User: A tyrosine on a strand of the target sits next to the first two helices of my 85-residue minibinder. What surrounds it? The target is a YkgJ family cysteine cluster protein from Planctomycetaceae, possibly just one domain.

Target sequence: MFDSEQQREEFDRAVDEIYDWVDAQVRAASPRCEISGRCCKFREYGHRLYITAVESERLQQAELPDDRRDWTVEQVRQQCPYQVQGRCTAREHRPLGCRIYFCDPSFDEKSCEITEEALNRLKRIHEEFDQPWIYQDLASYLGRESGK

Starting binder: STQRVAEEIQRLTMEGRLNYVFANLLRHLTVMSGRLSRREIEEGFDAAIGIVERFKKKHGENPNFQIHLENAKEIYRLLFEALAQ

This is the structural model for those sequences.
Amino acid sequence: MFDSEQQREEFDRAVDEIYDWVDAQVRAASPRCEISGRCCKFREYGHRLYITAVESERLQQAELPDDRRDWTVEQVRQQCPYQVQGRCTAREHRPLGCRIYFCDPSFDEKSCEITEEALNRLKRIHEEFDQPWIYQDLASYLGRESGK
Amino acid sequence: STQRVAEEIQRLTMEGRLNYVFANLLRHLTVMSGRLSRREIEEGFDAAIGIVERFKKKHGENPNFQIHLENAKEIYRLLFEALAQ
Repeated sequence: MFDSEQQREEFDRAVDEIYDWVDAQVRAASPRCEISGRCCKFREYGHRLYITAVESERLQQAELPDDRRDWTVEQVRQQCPYQVQGRCTAREHRPLGCRIYFCDPSFDEKSCEITEEALNRLKRIHEEFDQPWIYQDLASYLGRESGK
Repeated sequence: STQRVAEEIQRLTMEGRLNYVFANLLRHLTVMSGRLSRREIEEGFDAAIGIVERFKKKHGENPNFQIHLENAKEIYRLLFEALAQ
């Protein structure tokens, strides 16, 4: 995938800069919701988390609880395996979609603006580093039955 | 069926033809359609489309938002066709 560890580190730094920019935009907008469970409660709200293949690799650096490692595609599509007791255990490994708040309707317009810019930046660094753009829901990466 | 509508939202999102935020707004309305009145569903879609239209007005003719607007309107049509069945 990457030609060197240094190239991987440069890519990771570029991704972190995008995430930092997103977090700053969200903080500046001050949405009313605390960290919402809606992005993680997929079936309950009808939501899905879409991430790139590289974002999935970064997310998986965060440990899953033992009882969640073997979840099927269907189980992951019902709830994010990183949500434990109402908390996201992925922390700083959270992909772009987990950083966007969407339980405050007054924030939805700003969230769309932030998302489009962040996705454009993410696409550009994938192209710069010759990484394939693969963008699928979380279950396709983490579900036991979602091989490639 | 509403399942087919949700599958179309998924396809458009993965293809980059529906913004992640719009996709989840529309998917929520689709999944919750059995618990919402027709008026509530219409109001939800009108609000989502309104966001896209305000963004288009603010930022000119951004092709991405034109595509998102067209697809959001198509999802709206598909959902009400499914509910009429």

Advisor: That is target Y50. Nearby, the target presents a loop running from G46 to R48, and the site also takes in an acidic helix bearing D108, E109, C112, E113 and E116. All structures and binding effects here are computed predictions, and none is a measurement. Each mutant is made from, and compared with, the baseline, meaning the best design so far.

User: How would F65K change the binder's engagement with the target?

Advisor: It is predicted to weaken engagement greatly. F65, on the binder's fourth helix, rests against target E116. Lysine might seem a natural partner for glutamate, but the mutant has no reliable bound position. The broad, nonpolar ring may provide support that a flexible, charged chain cannot.

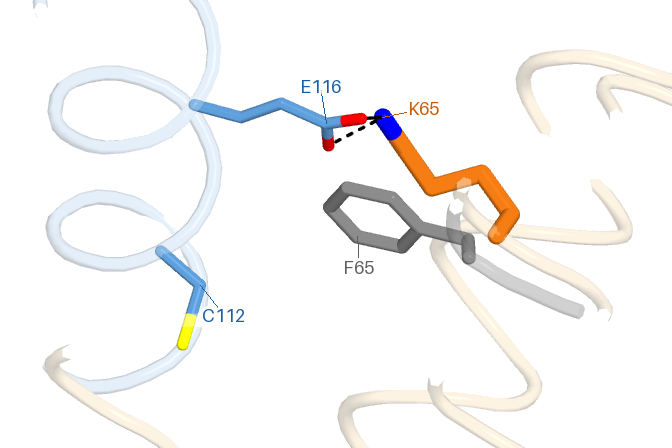
F65K near target C112 and E116, with the old side chain gray, the new one orange and target residues blue. In every panel, a dashed line is a polar contact in that particular model; the text follows the consensus of the predictions, so the two can differ.

User: Assume T13A is introduced. Is binding predicted to drop?

Advisor: Yes, it is predicted to drop sharply. Alanine at this first-helix position still touches target Y50, as threonine does. Elsewhere, binder Y20 loses its hydrogen bond to the target's G97 backbone, and binder H68 its bond to target E116. The smaller side chain may let the binder settle differently.

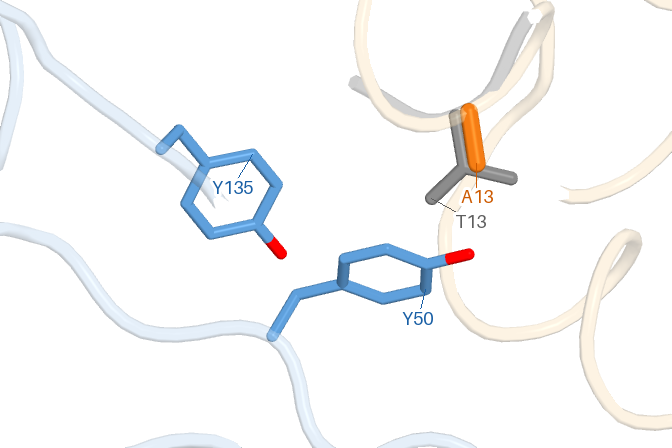
T13A beside target Y50 and Y135.

User: Any binding benefit from T13Y/N64H?

Advisor: None. The pair is a large predicted liability. In the baseline, binder T13 lies against target Y50, while N64, on the binder's fourth helix, only grazes target E116 and N120. The mutant cannot be placed with confidence. Tyrosine could crowd target Y50, but the blame cannot be assigned to either mutation alone.

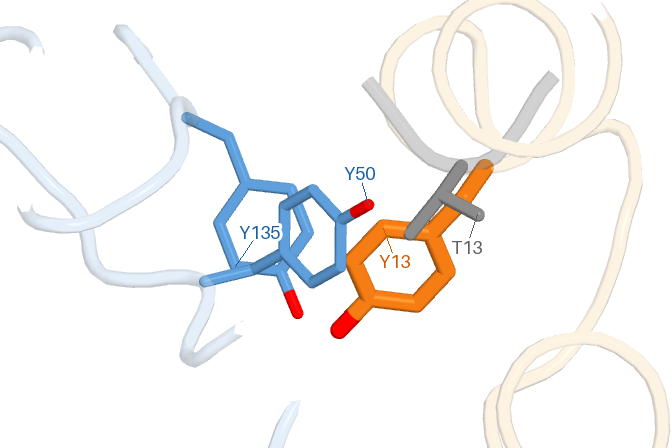
T13Y, with the mutant laid onto the earlier design's pose, beside target Y50 and Y135.

User: Should I expect R27L to leave binding intact, or change it?

Advisor: Expect it to stay about intact. On the binder's second helix, leucine keeps arginine's contacts with target G46, H47 and R48. It gives up a hydrogen bond to target Y50 but removes a positive charge beside target R48, and binder Y20 and N24 gain hydrogen bonds to target H47. These effects may cancel. The baseline keeps R27.

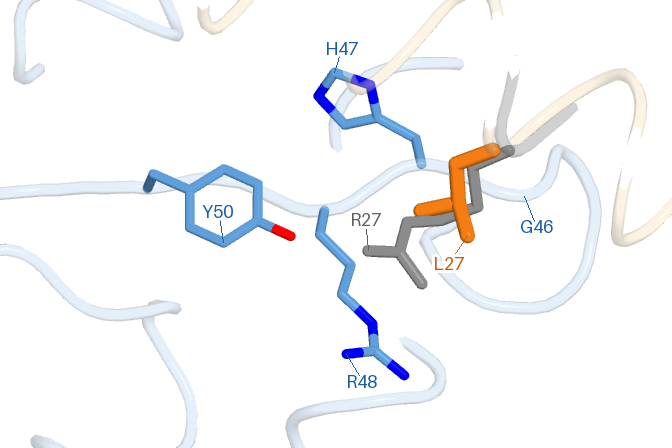
R27L with target G46, H47, R48 and Y50.

User: What would N24S do to engagement?

Advisor: Predicted engagement becomes far weaker. N24, on the binder's second helix, sits against target H47 and hydrogen-bonds to the target's R48 backbone. With serine, no dependable arrangement emerges. It may be too small to fill the space beside this loop.

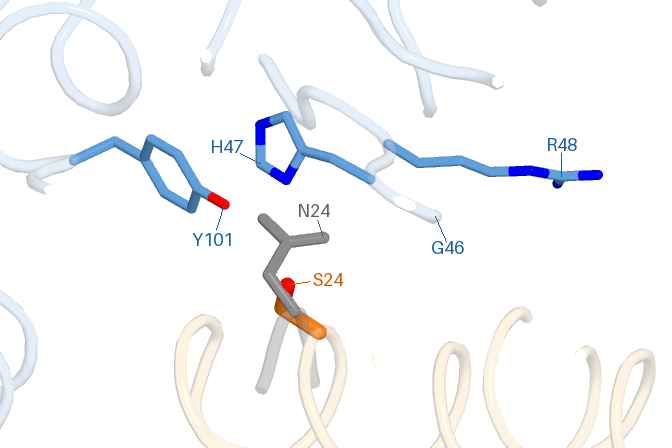
N24S among target G46, H47, R48 and Y101.

User: Suppose the binder carries N19Q. Does predicted binding fall?

Advisor: Yes, it is predicted to fall steeply. N19, in the loop before the binder's second helix, hydrogen-bonds to target E116. Glutamine offers the same amide one carbon farther out, yet the mutant's placement becomes uncertain. That suggests reach matters here as well as chemistry.

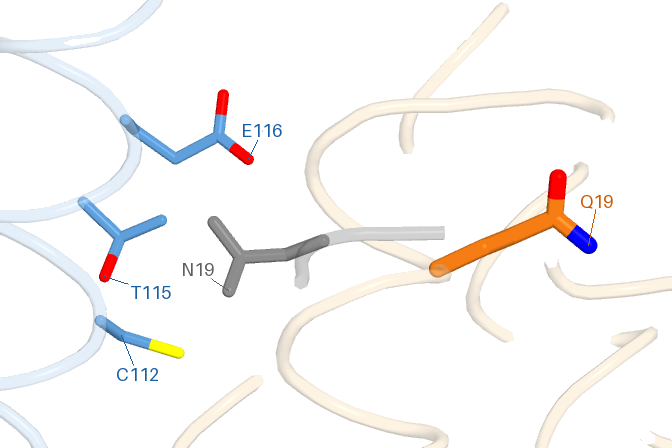
N19Q near target C112, T115 and E116.

User: Is there any benefit from N19H instead?

Advisor: No, it too is a severe predicted liability. Histidine could in principle replace asparagine's hydrogen bond to target E116, but no trustworthy complex results. Both replacements are larger than asparagine, so this spot probably needs a compact polar group.

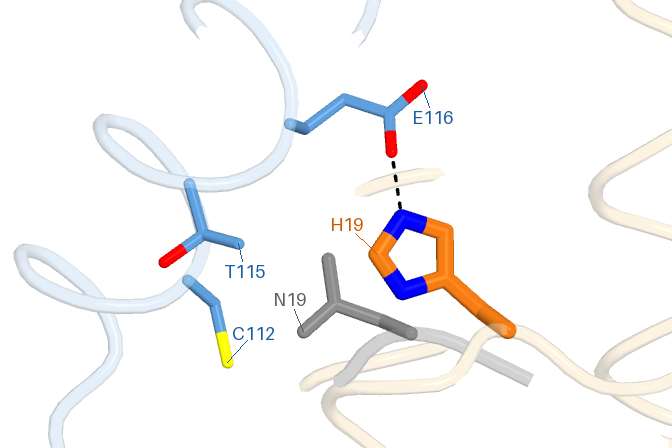
N19H near target C112, T115 and E116.

User: Would V21N leave binding intact, or change it?

Advisor: It is predicted to change it, much for the worse. V21, early in the binder's second helix, nestles against target S111 and C112, whereas the asparagine mutant finds no convincing fit. An amide in that space would likely shed water without gaining good hydrogen-bond partners. The starting design remains the baseline.

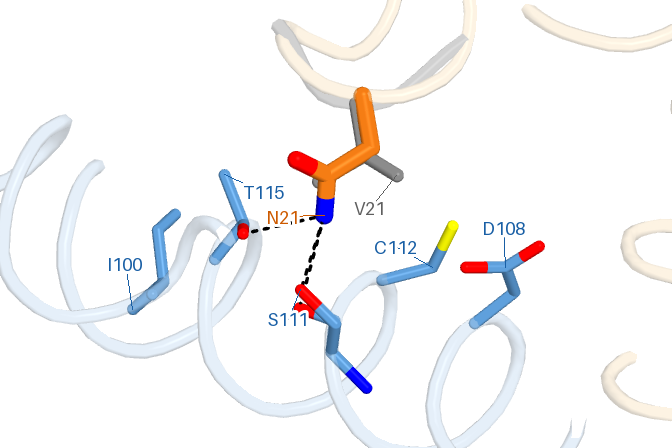
V21N among target I100, D108, S111, C112 and T115.

User: How would Q10D alter engagement with the target?

Advisor: It strengthens predicted engagement. Q10, on the binder's first helix, hydrogen-bonds to target R48, Y50 and D137. Aspartate lets go of target D137, keeps the bond to Y50 and forms a salt bridge with R48. Pairing a negative charge with that arginine plausibly outweighs the loss. Q10D joins the baseline.

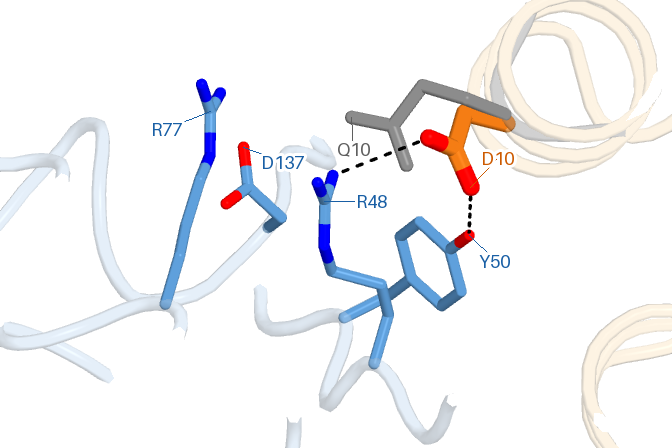
Q10D with target R48, Y50, R77 and D137.

User: Assume I51N is added. Is binding predicted to drop?

Advisor: No, it is predicted to stay about level. I51, on the binder's third helix, leans on target D108 and E109, while asparagine only brushes D108. Binder K58 also loses its salt bridge to target E113. Perhaps in compensation, binder N19 meets target T115 and binder N64 hydrogen-bonds to target E116. The baseline retains I51.

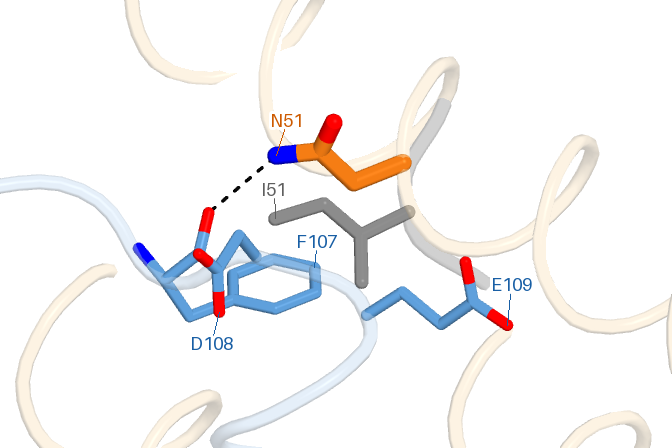
I51N beside target F107, D108 and E109.

User: Any binding benefit from F55L?

Advisor: Yes, a large predicted benefit. At this third-helix position, phenylalanine and leucine both touch target E109, C112 and E113, so the local contacts don't explain the gain. Elsewhere, binder N19 reaches target T115 and binder N64 bonds to target E116, though both also happen with I51N, to no net benefit. The smaller leucine may seat the helices together more comfortably. F55L is carried forward with Q10D.

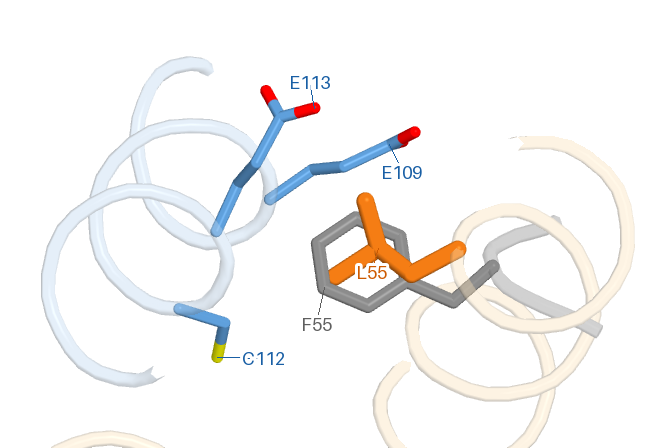
F55L facing target E109, C112 and E113.

User: Should I expect A47H to preserve binding, or change it?

Advisor: Expect binding to be roughly preserved. A47, on the binder's third helix, has no lasting contact with the target, and histidine adds a hydrogen bond to target D108. At the rim, such a bond competes with water and may be worth little. The mutation is not kept.

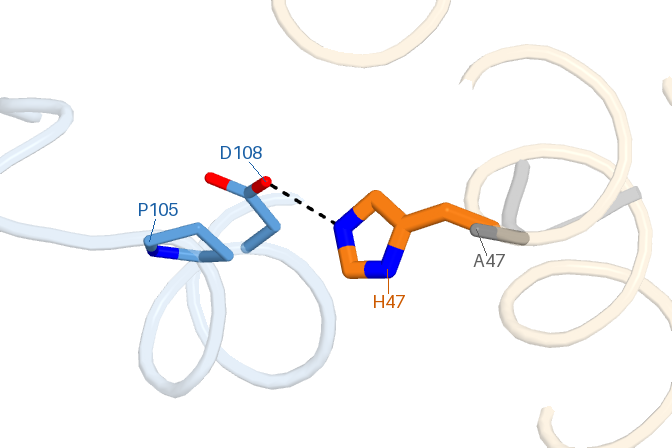
A47H near target P105 and D108.

User: How would Y20P/F22I change engagement?

Advisor: Together they are predicted to strengthen it. Both sit at the start of the binder's second helix. Binder Y20 contacts target L49, Y50, G97 and F102, with a hydrogen bond to the G97 backbone, while proline lies against target Y50, T115 and L119. Isoleucine keeps phenylalanine's contact with target C112, and binder N19 shifts from target T115 to C112.

Proline often suits a helix's first turn and may stiffen this one, but neither mutation is tested alone, so the credit belongs to the pair. Both enter the baseline.

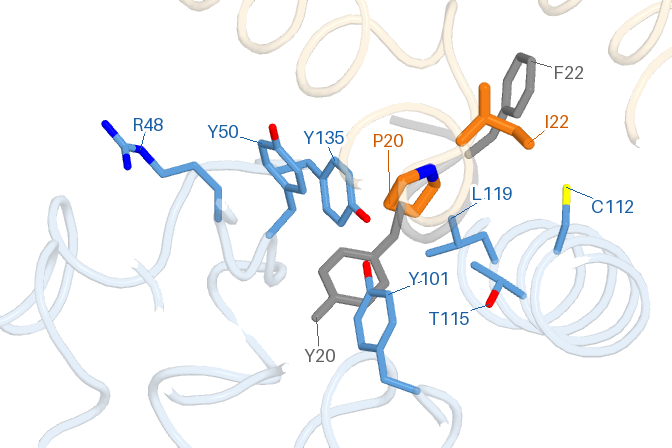
Y20P/F22I with target residues including Y50, C112, T115 and L119.

User: If A23S is introduced, is binding predicted to decline?

Advisor: No, it is predicted to hold about steady. Alanine and serine alike only skim target Y50 from the binder's second helix, so the hydroxyl seems to have little to do. Binder P20 loses contact with that tyrosine at no evident cost. A23 stays in the baseline.

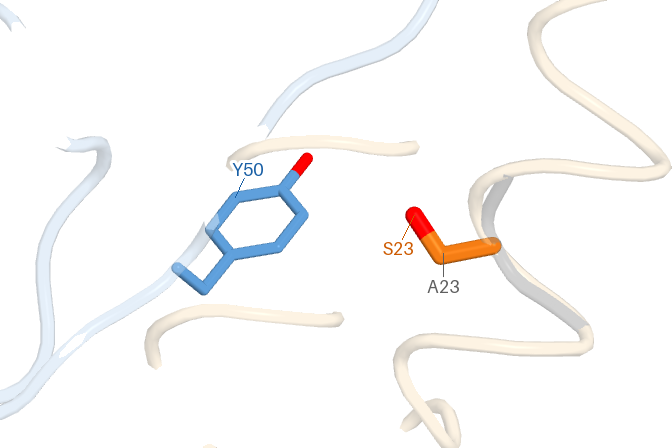
A23S beside target Y50.

User: Does M14E bring any binding benefit?

Advisor: No predicted benefit, and no clear harm. M14, on the binder's first helix, lies along target Y50, Y135 and Q136. Glutamate keeps those contacts and adds a hydrogen bond to the target's D137 backbone, but brings its charge near that same acidic residue. Repulsion may offset the bond, and the baseline keeps methionine.

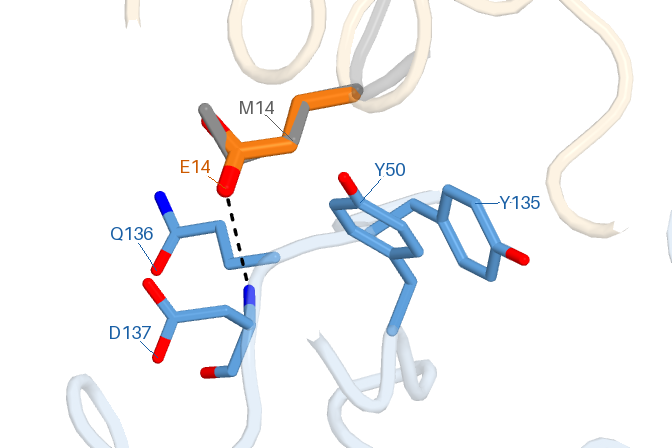
M14E with target Y50, Y135, Q136 and D137.

User: Should I expect Q3E/R17K to leave binding intact, or change it?

Advisor: It should leave predicted binding essentially intact. Binder Q3 is on the first helix and binder R17 in the following loop. Neither position makes a persistent target contact before or after, which probably accounts for the indifference. Neither mutation is adopted.

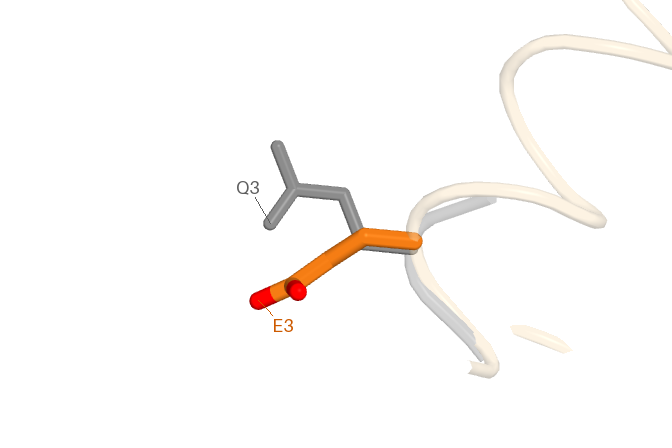
Q3E, with no target residue close enough to be drawn.

User: What would A23M/N24T do to engagement?

Advisor: Predicted engagement is about unchanged, so the baseline stands. Methionine makes fuller contact with target Y50 than alanine does. Threonine loses asparagine's hydrogen bond to the target's R48 backbone, but keeps touching target H47 and reaches Y101. Binder D10 settles against target R48 and Y50, while binder M14, P20 and V21 lose touch with target Y135, Y50 and T115, respectively.

The backbone bond thus looks dispensable in this setting. Threonine's extra methyl may supply packing that serine lacks, or methionine may make up for a loss.

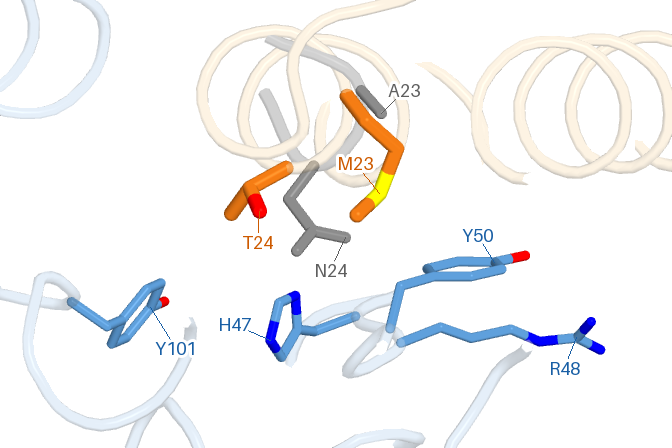
A23M/N24T among target H47, R48, Y50 and Y101.

User: Which design comes out best overall?

Advisor: The one carrying Q10D/Y20P/F22I/F55L. It is predicted to bind far better than the start, and its interface is modelled with confidence.

Final binder: STQRVAEEIDRLTMEGRLNPVIANLLRHLTVMSGRLSRREIEEGFDAAIGIVERLKKKHGENPNFQIHLENAKEIYRLLFEALAQ

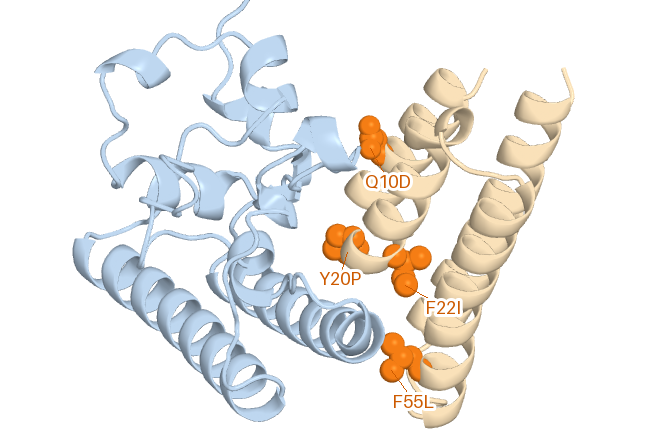
The whole final complex, with the target pale blue, the binder pale orange and side chains that differ from the start as orange spheres.

User: So what does this target want from a binder?

Advisor: Around target Y50, the predictions favor a short acid at binder position 10, which bonds to the tyrosine and pairs with target R48. Binder T13 and M14 lie against the tyrosine, and binder N24 holds the neighboring target loop.

Along the target's acidic helix, they favor modest nonpolar side chains near C112: binder V21 and L55, with P20 and I22 as a pair. Binder N19 supplies a compact amide for target E116, and binder F65 a ring to rest against it. Binder R54 and K58 form salt bridges with target E109 and E113, though no mutant tests them directly.

The predictions argue against shrinking binder T13 to alanine or N24 to serine, enlarging N19, putting asparagine at 21 or lysine at 65, and combining T13Y with N64H. Binder positions 14, 23, 27, 47 and 51 tolerate the replacements tried without gaining from them. An added hydrogen bond alone brings little in these models, which favor close fit against the target helix and an opposite charge beside target R48.